Scientist: The target is YoeB, a putative bacterial mRNA interferase, and the binder is an antibody Fv.

Target: MAGQIIYIDNLKIKKTLKRINELIKDIERNGALNGIGKSEALKYRKGFSRRIDESNRLVYAIDENGVLWIISCRGHY

Starting design: VH: QVQLVQSGAEVKKPGASVKVSCKASGYTFTYSYIHWVRQAPGQGLEWMGYIRIRYGVTKYNEKFKGKATMTSDTSASTAYMELSSLRSDDTAVYYCARGYGVSPKMDYWGQGTTVTVSS VL: DIVMTQSPSTLSASVGDRVTITCKASQSVNFVLAWYQQKPGKAPKLLISDADTLQSGVPSRFSGSGSGTEFTLTISSLQPDDFATYFCQQYNESPFTFGQGTKLEIK

This is the structural model for those sequences.
Amino acid sequence: MAGQIIYIDNLKIKKTLKRINELIKDIERNGALNGIGKSEALKYRKGFSRRIDESNRLVYAIDENGVLWIISCRGHY
Amino acid sequence: QVQLVQSGAEVKKPGASVKVSCKASGYTFTYSYIHWVRQAPGQGLEWMGYIRIRYGVTKYNEKFKGKATMTSDTSASTAYMELSSLRSDDTAVYYCARGYGVSPKMDYWGQGTTVTVSS
Amino acid sequence: DIVMTQSPSTLSASVGDRVTITCKASQSVNFVLAWYQQKPGKAPKLLISDADTLQSGVPSRFSGSGSGTEFTLTISSLQPDDFATYFCQQYNESPFTFGQGTKLEIK
Repeated sequence: MAGQIIYIDNLKIKKTLKRINELIKDIERNGALNGIGKSEALKYRKGFSRRIDESNRLVYAIDENGVLWIISCRGHY
Repeated sequence: QVQLVQSGAEVKKPGASVKVSCKASGYTFTYSYIHWVRQAPGQGLEWMGYIRIRYGVTKYNEKFKGKATMTSDTSASTAYMELSSLRSDDTAVYYCARGYGVSPKMDYWGQGTTVTVSS
Repeated sequence: DIVMTQSPSTLSASVGDRVTITCKASQSVNFVLAWYQQKPGKAPKLLISDADTLQSGVPSRFSGSGSGTEFTLTISSLQPDDFATYFCQQYNESPFTFGQGTKLEIK
């Protein structure tokens, strides 16, 4: 039982990490506001988000030097 | 020191084309956007589109699709915008502007290139 | 297209005055709004990005505020160098659109 739980969690983690890396690569290729994952500016703080899955978005910000900062990978923002 | 230097003024007849250049220095050119913005005489600013340099990804204002073509030469750190089938109402100053990194904000601008279309 | 509407179109003021220019978007642009200064014969210069972030090298008398559909640029104590035309611009969605401009003139 414990081994199956760990295995299922690891597969979900791998899929999630692959999606996050895909989003980061797309941000680098297309910029902060254009690309996959339905890029959106945040309503209540500065920053942007893109969809990871039905329940989670990658939340990121861009500093004054154009550098990408990952803020959150869980929940909606 | 970030600098964008544009090609000189152009005088063209209707129906001709023109290619404006924008040479970048002082930063990593491939890690950027180059936007193009026009300003007709006595008028405001109008965004024409951008190119993401590394991958050649372009985004055009629909108004200028088919009129403007944006390209770059990474080995020369230079972006280009070509305007085709020129008309008198294409007379304007054309600016290039940088967005650095993944941010599309236009933090540094070229000096502008005046294109005059007259018969 | 998101229409950006500035007010006033022209503003007369004296050195030392506090000046406020407003910019209204036809739909929400969240915080994704810039302000530019342009002097005659010169390229625009970025003053403020993301509604309220002052660009490096811009005097602290300039400030921005607002979010969503309504934004302001404030100059707290007008200096002779500040007489210019000011533009807002949204870059939340393509096409990135500018306001029509506000000309700030010496009284």

Numbering is sequential along each chain, not by an antibody scheme. How does this design sit?

Colleague: It has no dependable pose, so its contacts cannot be assigned. All structures and outcomes here are computed predictions, plausible but unverified by measurement.

Scientist: What about serine in place of VH Tyr50, glutamine in place of VH Tyr100 and tryptophan in place of VL Asn92?

Colleague: That variant ranks lower than the start. It removes rings from CDR-H2 and CDR-H3 and adds one to CDR-L3, but its pose is also uncertain, so no contact explains the drop.

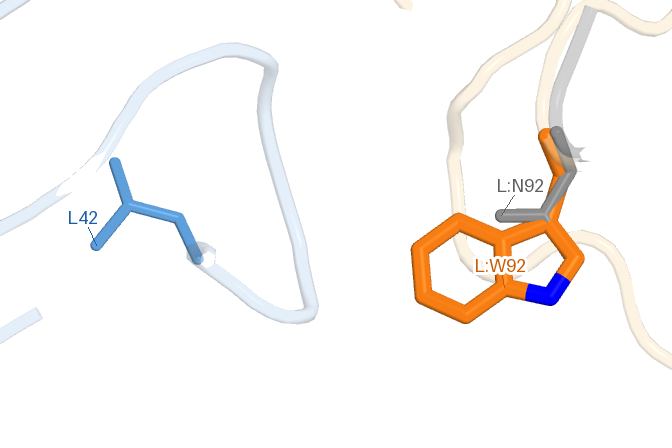
Tryptophan (orange) in place of VL Asn92 (gray) near target Leu42 (blue), with the old binder laid onto the new pose. These views use one predicted model apiece and draw its polar contacts as dashes; some don't hold up in repeat predictions, and the text doesn't count them.

Scientist: And threonine in place of VH Tyr100, with leucine in place of VL Tyr91 in CDR-L3?

Colleague: Predicted binding is reduced, and the placement stays unresolved. Either tyrosine might help shape its loop, but their effects cannot be separated.

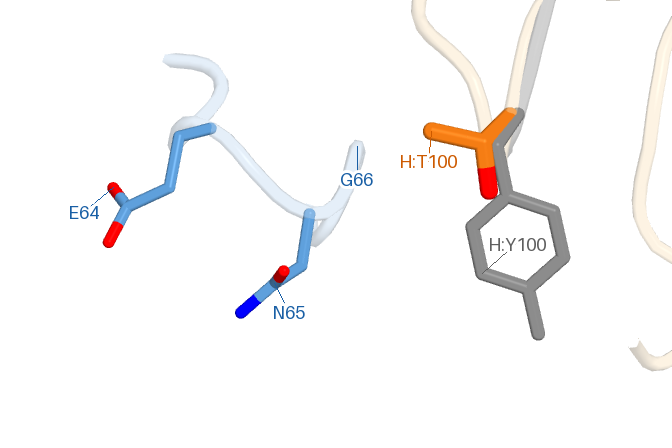
Threonine in place of VH Tyr100, with target Glu64, Asn65 and Gly66.

Scientist: Suppose we have threonine in place of VH Val57 in CDR-H2, plus isoleucine in place of VL Val29 and arginine in place of VL Asn30 in CDR-L1?

Colleague: Predicted binding is essentially unchanged, so the start remains the working design. VL Arg30 lies against target Ala41, Leu42 and Lys43, VH Thr57 grazes target Arg29 and Asn30, and VL Ile29 makes no lasting contact. Those contacts bring no net gain.

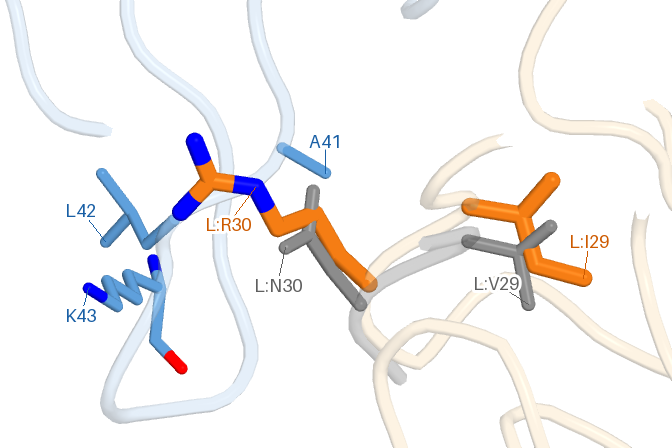
Arginine in place of VL Asn30 and isoleucine in place of VL Val29, with target Ala41, Leu42 and Lys43.

Scientist: How about methionine in place of Tyr50, lysine in place of Arg52 and phenylalanine in place of Tyr100, all in VH?

Colleague: The combination is computed to be unfavorable. Lysine keeps the charge and phenylalanine the ring, but without a reliable pose the cause stays open.

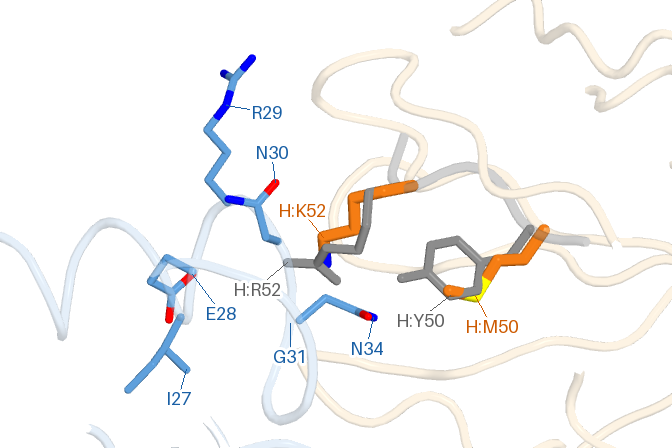
Lysine in place of VH Arg52 and methionine in place of VH Tyr50, with target Ile27 through Gly31 and Asn34.

Scientist: Take isoleucine in place of VH Tyr31, glutamine in place of VH Ser103 and histidine in place of VL Asn30.

Colleague: This ranks lower. The swaps span CDR-H1, CDR-H3 and CDR-L1, and no clear interface emerges to single one out.

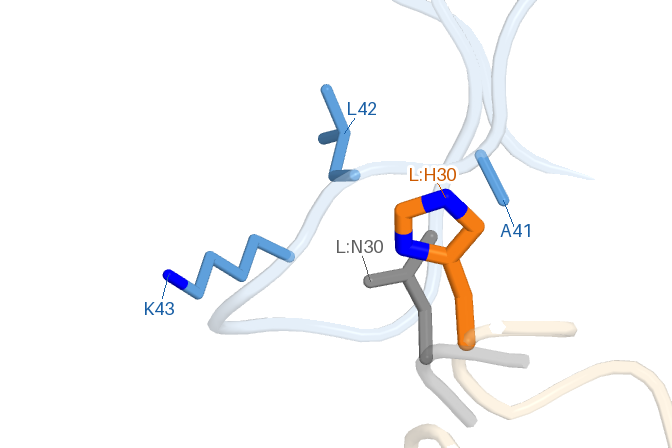
Histidine in place of VL Asn30, with target Ala41, Leu42 and Lys43.

Scientist: What does proline in place of VH Gly101 do?

Colleague: It is predicted to be damaging. The pose remains unsettled, though proline restricts the backbone and may exclude a CDR-H3 shape that glycine allows.

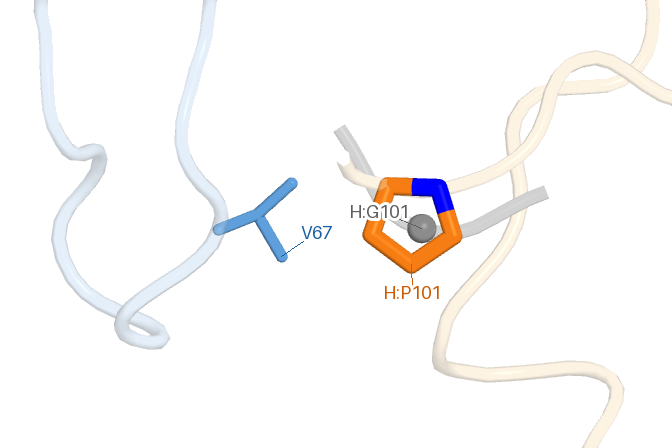
Proline in place of VH Gly101 near target Val67, with the old binder laid onto the new pose.

Scientist: In the same loop, aspartate in place of VH Lys105?

Colleague: That swap is expected to reduce affinity. Reversing the charge could disturb the loop or its approach to the target, but no trustworthy contacts show how.

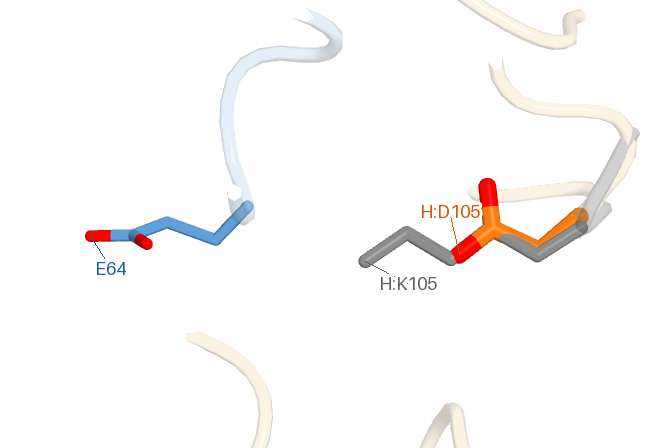
Aspartate in place of VH Lys105, with target Glu64.

Scientist: And aspartate in place of VH Gly56, in CDR-H2?

Colleague: It is predicted to be tolerated, ranking about level with the start, and is not kept. The position may have room for a side chain, although the pose is still undefined.

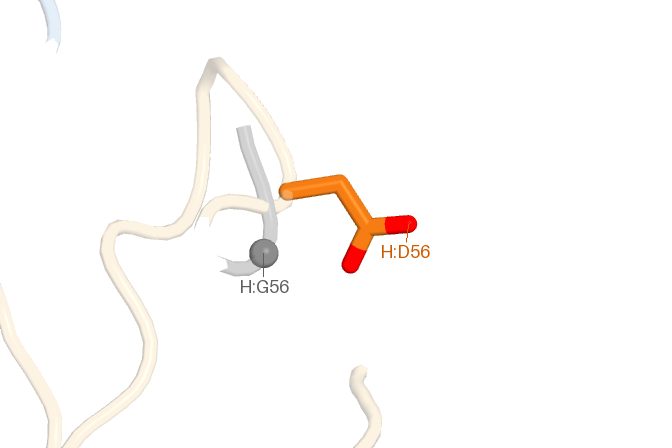
Aspartate in place of VH Gly56, with no target residue close enough to draw.

Scientist: What about arginine in place of VL Asn30 by itself?

Colleague: Predicted binding is improved, and this becomes the working design. VL Arg30 hydrogen-bonds to the backbone of target Ala41 and rests against Ala41, Leu42 and Lys43. Its length and hydrogen-bond donors probably reach this loop better than asparagine can. In the earlier triple swap, VH Thr57, VL Ile29 or both apparently offset the benefit.

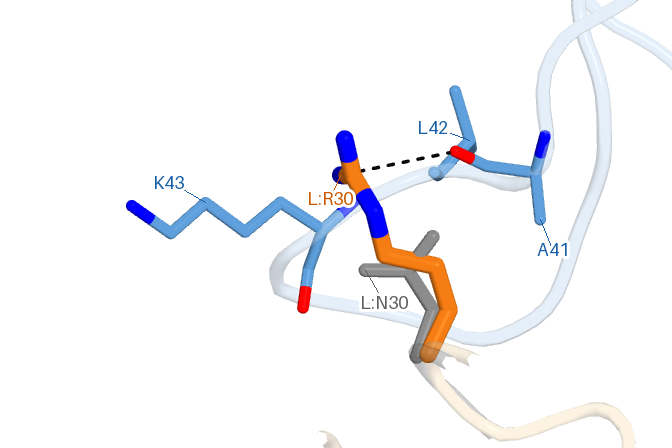
Arginine in place of VL Asn30, with target Ala41, Leu42 and Lys43.

Scientist: Now consider leucine in place of VH Arg52 and glutamate in place of VH Tyr100. What do the old residues touch?

Colleague: VH Arg52 hydrogen-bonds to the backbone of target Glu28 and Arg29 and leans on Asn30, while VH Tyr100 only brushes target Asn65 and Gly66. The variant ranks far lower than the working design and loses its defined pose. Leucine's side chain cannot make those hydrogen bonds, a plausible cause, though the glutamate may contribute.

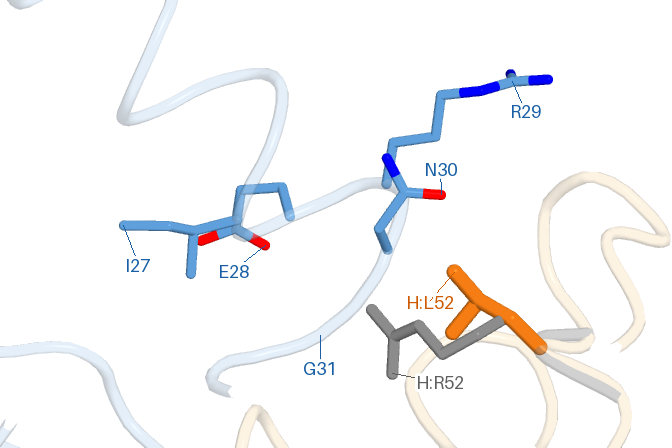
Leucine in place of VH Arg52 near target Ile27 through Gly31, with the variant laid onto the earlier design's pose.

Scientist: What of glutamate in place of VL Phe31 and tyrosine in place of VL Thr53?

Colleague: VL Phe31 lies along target Tyr44, Arg45 and Lys46, and VL Thr53, in CDR-L2, hydrogen-bonds to that lysine. The pair is computed to be strongly unfavorable, and no reliable pose remains. Glutamate might seem suited to this basic loop, but charge may not replace a ring's packing. The bulky tyrosine could also be responsible.

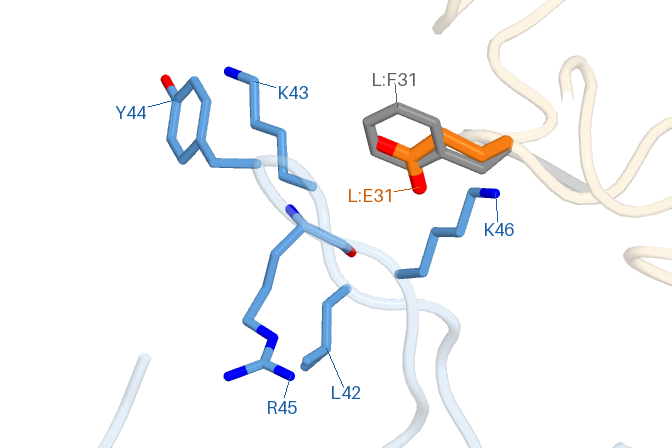
Glutamate in place of VL Phe31 near target Leu42 through Lys46, with the variant laid onto the earlier design's pose.

Scientist: And phenylalanine in place of VH Tyr33, with tyrosine in place of VL Phe96?

Colleague: VH Tyr33, in CDR-H1, skims target Asn30, Gly31 and Ala32, while VL Phe96, in CDR-L3, has no consistent contact. Together the swaps are expected to enhance affinity, and both are kept. VH Phe33 settles against target Asn30 and Gly31, and VL Tyr96 hydrogen-bonds to target Asn34.

VH Tyr50 and Lys59 also engage that asparagine, and VH Tyr55 meets target Glu28. VH Arg52 loses its bond to target Arg29, and some packing on target Leu33 and Phe48 goes. Removing one hydroxyl may let a ring sit closer while adding another supplies a polar partner, but neither effect is isolated.

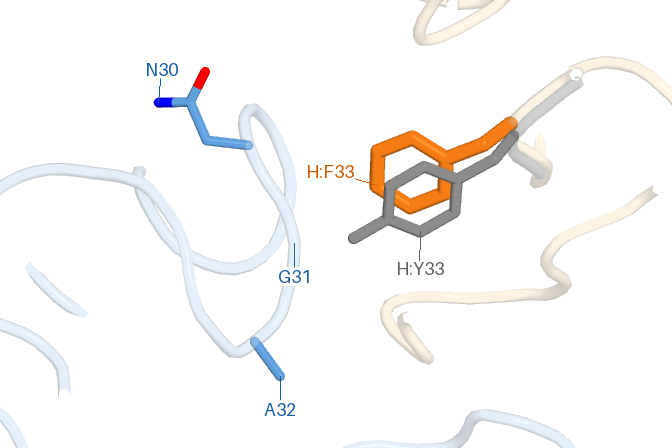
Phenylalanine in place of VH Tyr33, with target Asn30, Gly31 and Ala32.

Scientist: What happens with glycine in place of VH Tyr55?

Colleague: That CDR-H2 ring covers target Glu28 and Arg29. Predicted binding is reduced, so tyrosine stays. Glycine scarcely reaches target Arg29. CDR-H3 gains packing on target Ala32, Leu33 and Ile62, but VH Phe33, VH Val57 and VL Val32 lose contacts. The rearrangement probably cannot make up for the missing aromatic surface.

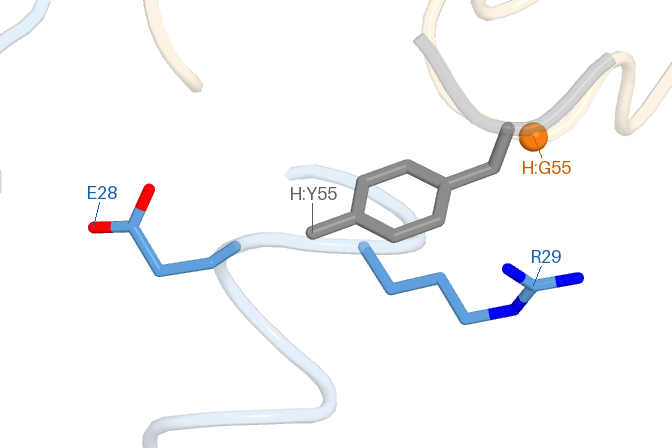
Glycine in place of VH Tyr55, with target Glu28 and Arg29.

Scientist: How about alanine in place of VH Gly99 and tryptophan in place of VL Phe31?

Colleague: VH Gly99, in CDR-H3, has no stable target contact, and VL Phe31 now sits against target Ala41, Lys46, Gly47 and Phe48. This variant is predicted to be advantageous and becomes the working design. VL Trp31 keeps that packing and adds hydrogen bonds to the backbone of target Leu42 and Arg45, although VH Tyr55 slips off target Glu28. A larger ring that can also donate a hydrogen bond plausibly suits this loop. VH Ala99 finds no steady partner but might help by stiffening its own loop.

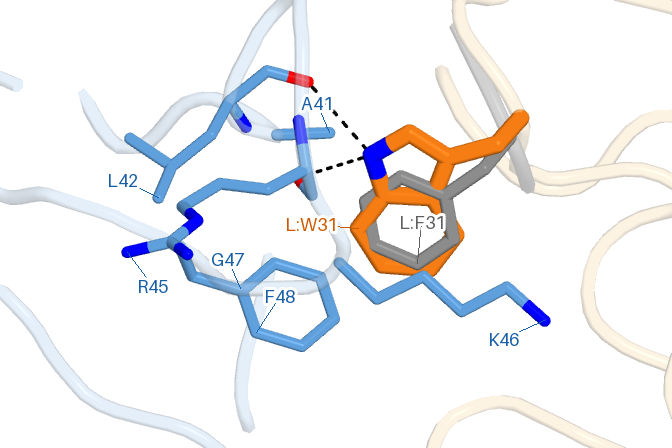
Tryptophan in place of VL Phe31, with target Ala41, Leu42 and Arg45 through Phe48.

Scientist: Consider asparagine in place of VH Tyr31, isoleucine in place of VH Val57 and isoleucine in place of VL Ser94.

Colleague: Of the old residues, only VH Val57 consistently touches the target, at Arg29. The set is computed to be favorable, and all three carry forward. VH Ile57 stays on target Arg29, VL Ile94 in CDR-L3 meets target Asn34 as VH Lys59 leaves it, and VH Asn31 makes no lasting contact. Target Glu28 gains a salt bridge with VH Arg54 and regains packing from VH Tyr55. The larger aliphatic side chains may fill the interface better, though credit cannot be divided.

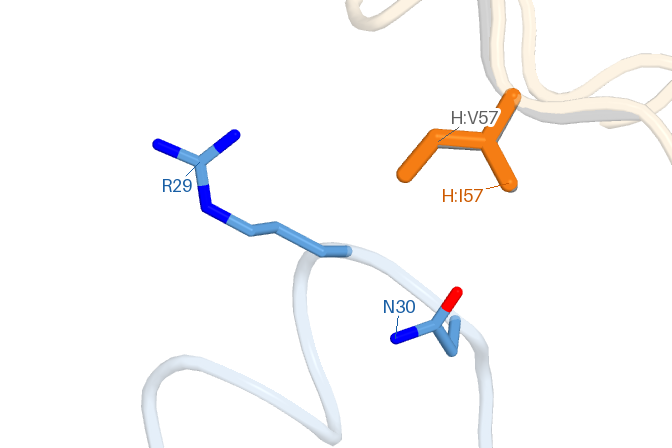
Isoleucine in place of VH Val57, with target Arg29 and Asn30.

Scientist: And histidine in place of VH Phe33, with aspartate in place of VL Thr53?

Colleague: The phenylalanine rests on target Asn30 and Gly31, and the threonine hydrogen-bonds to target Lys46. The variant ranks lower and is set aside. VL Asp53 forms a salt bridge with that lysine, but VH His33 only grazes the phenylalanine's partners. Lost packing may outweigh the new bridge, or another acid may be unhelpful where VL Asp50 and Asp52 already engage the lysine.

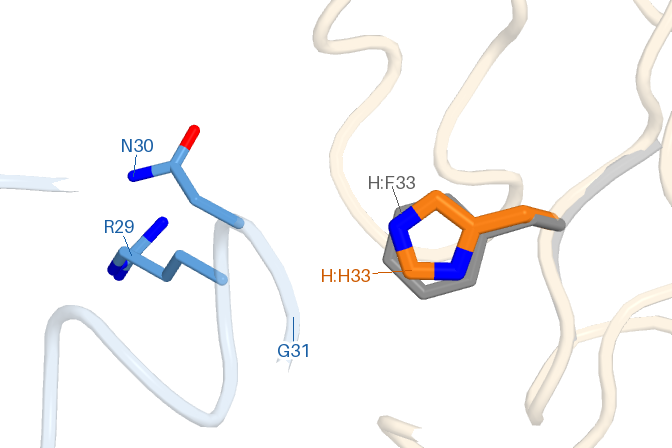
Histidine in place of VH Phe33, with target Arg29, Asn30 and Gly31.

Scientist: What about asparagine in place of VH Arg52?

Colleague: The arginine now holds target Glu28 through a backbone hydrogen bond and a salt bridge, and lies against target Arg29. The swap is expected to reduce affinity, so arginine stays. VH Asn52 bonds to the backbone of both target residues, but the salt bridge disappears, as does the one from VH Arg54. VH Tyr50 switches from target Asn34 to the Asn30 backbone, VH Phe33 leaves target Gly31, and VL Val32 gains target Leu33. Backbone bonding alone seems insufficient, so arginine's charge and reach probably matter.

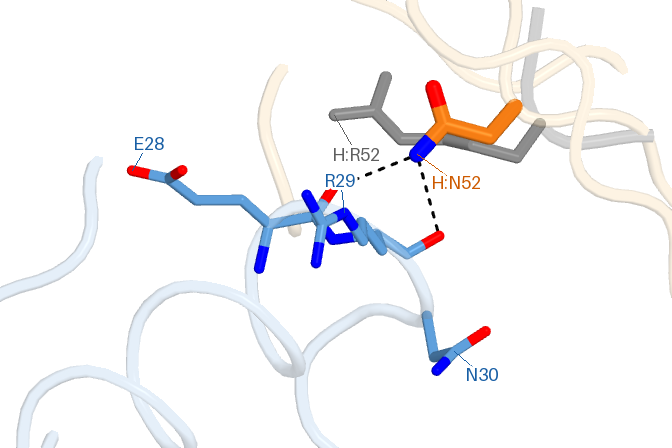
Asparagine in place of VH Arg52, with target Glu28, Arg29 and Asn30.

Scientist: Which design is best overall?

Colleague: The one carrying VH Asn31, Phe33, Ile57 and Ala99 with VL Arg30, Trp31, Ile94 and Tyr96. It ranks far higher than the start, and its interface is predicted with confidence.

Final design: VH: QVQLVQSGAEVKKPGASVKVSCKASGYTFTNSFIHWVRQAPGQGLEWMGYIRIRYGITKYNEKFKGKATMTSDTSASTAYMELSSLRSDDTAVYYCARAYGVSPKMDYWGQGTTVTVSS VL: DIVMTQSPSTLSASVGDRVTITCKASQSVRWVLAWYQQKPGKAPKLLISDADTLQSGVPSRFSGSGSGTEFTLTISSLQPDDFATYFCQQYNEIPYTFGQGTKLEIK

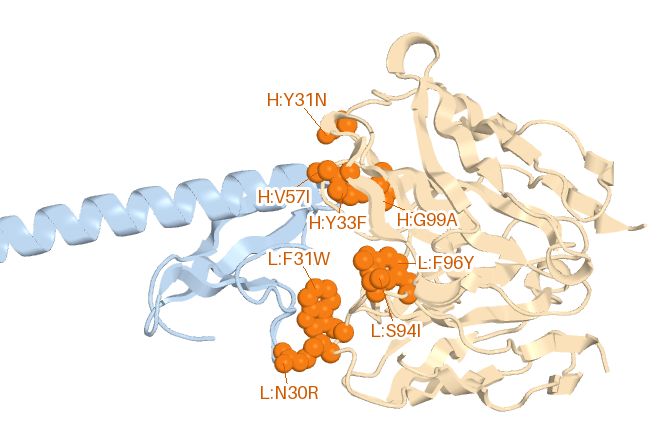
The whole final complex, with the target pale blue, the binder pale orange and side chains that differ from the start as orange spheres.

Scientist: So what does this target want from a binder?

Colleague: The predictions favor gripping two patches. Along target Glu40 to Phe48, they favor a long, positive arginine at VL 30, which bonds to the target backbone and pairs with Glu40, and a large aromatic hydrogen-bond donor at VL 31. VL Asp50, Asp52 and Thr53 supply polar partners for target Lys46.

Along target Ile27 to Asn34, they favor arginines at VH 52 and 54 for target Glu28, rings at VH 33 and 55, and an aliphatic side chain at VH 57. Target Asn34 takes hydrogen bonds from VH Tyr50 and VL Tyr96 and packing from VL Ile94. VH Val102, never varied, nestles against target Ile27 and Ile62 and bonds backbone to backbone with target Ala32 and Gly66.

The predictions argue against shortening VH Arg52 to a neutral residue, stripping the ring from VH 55, or putting proline at VH 101 or aspartate at VH 105. Replacing VH Tyr100 or VL Thr53, or making VL 31 acidic, also looks risky, though only combined swaps suggest so. Likewise, among the retained swaps, only VL Arg30 shows a predicted benefit in isolation.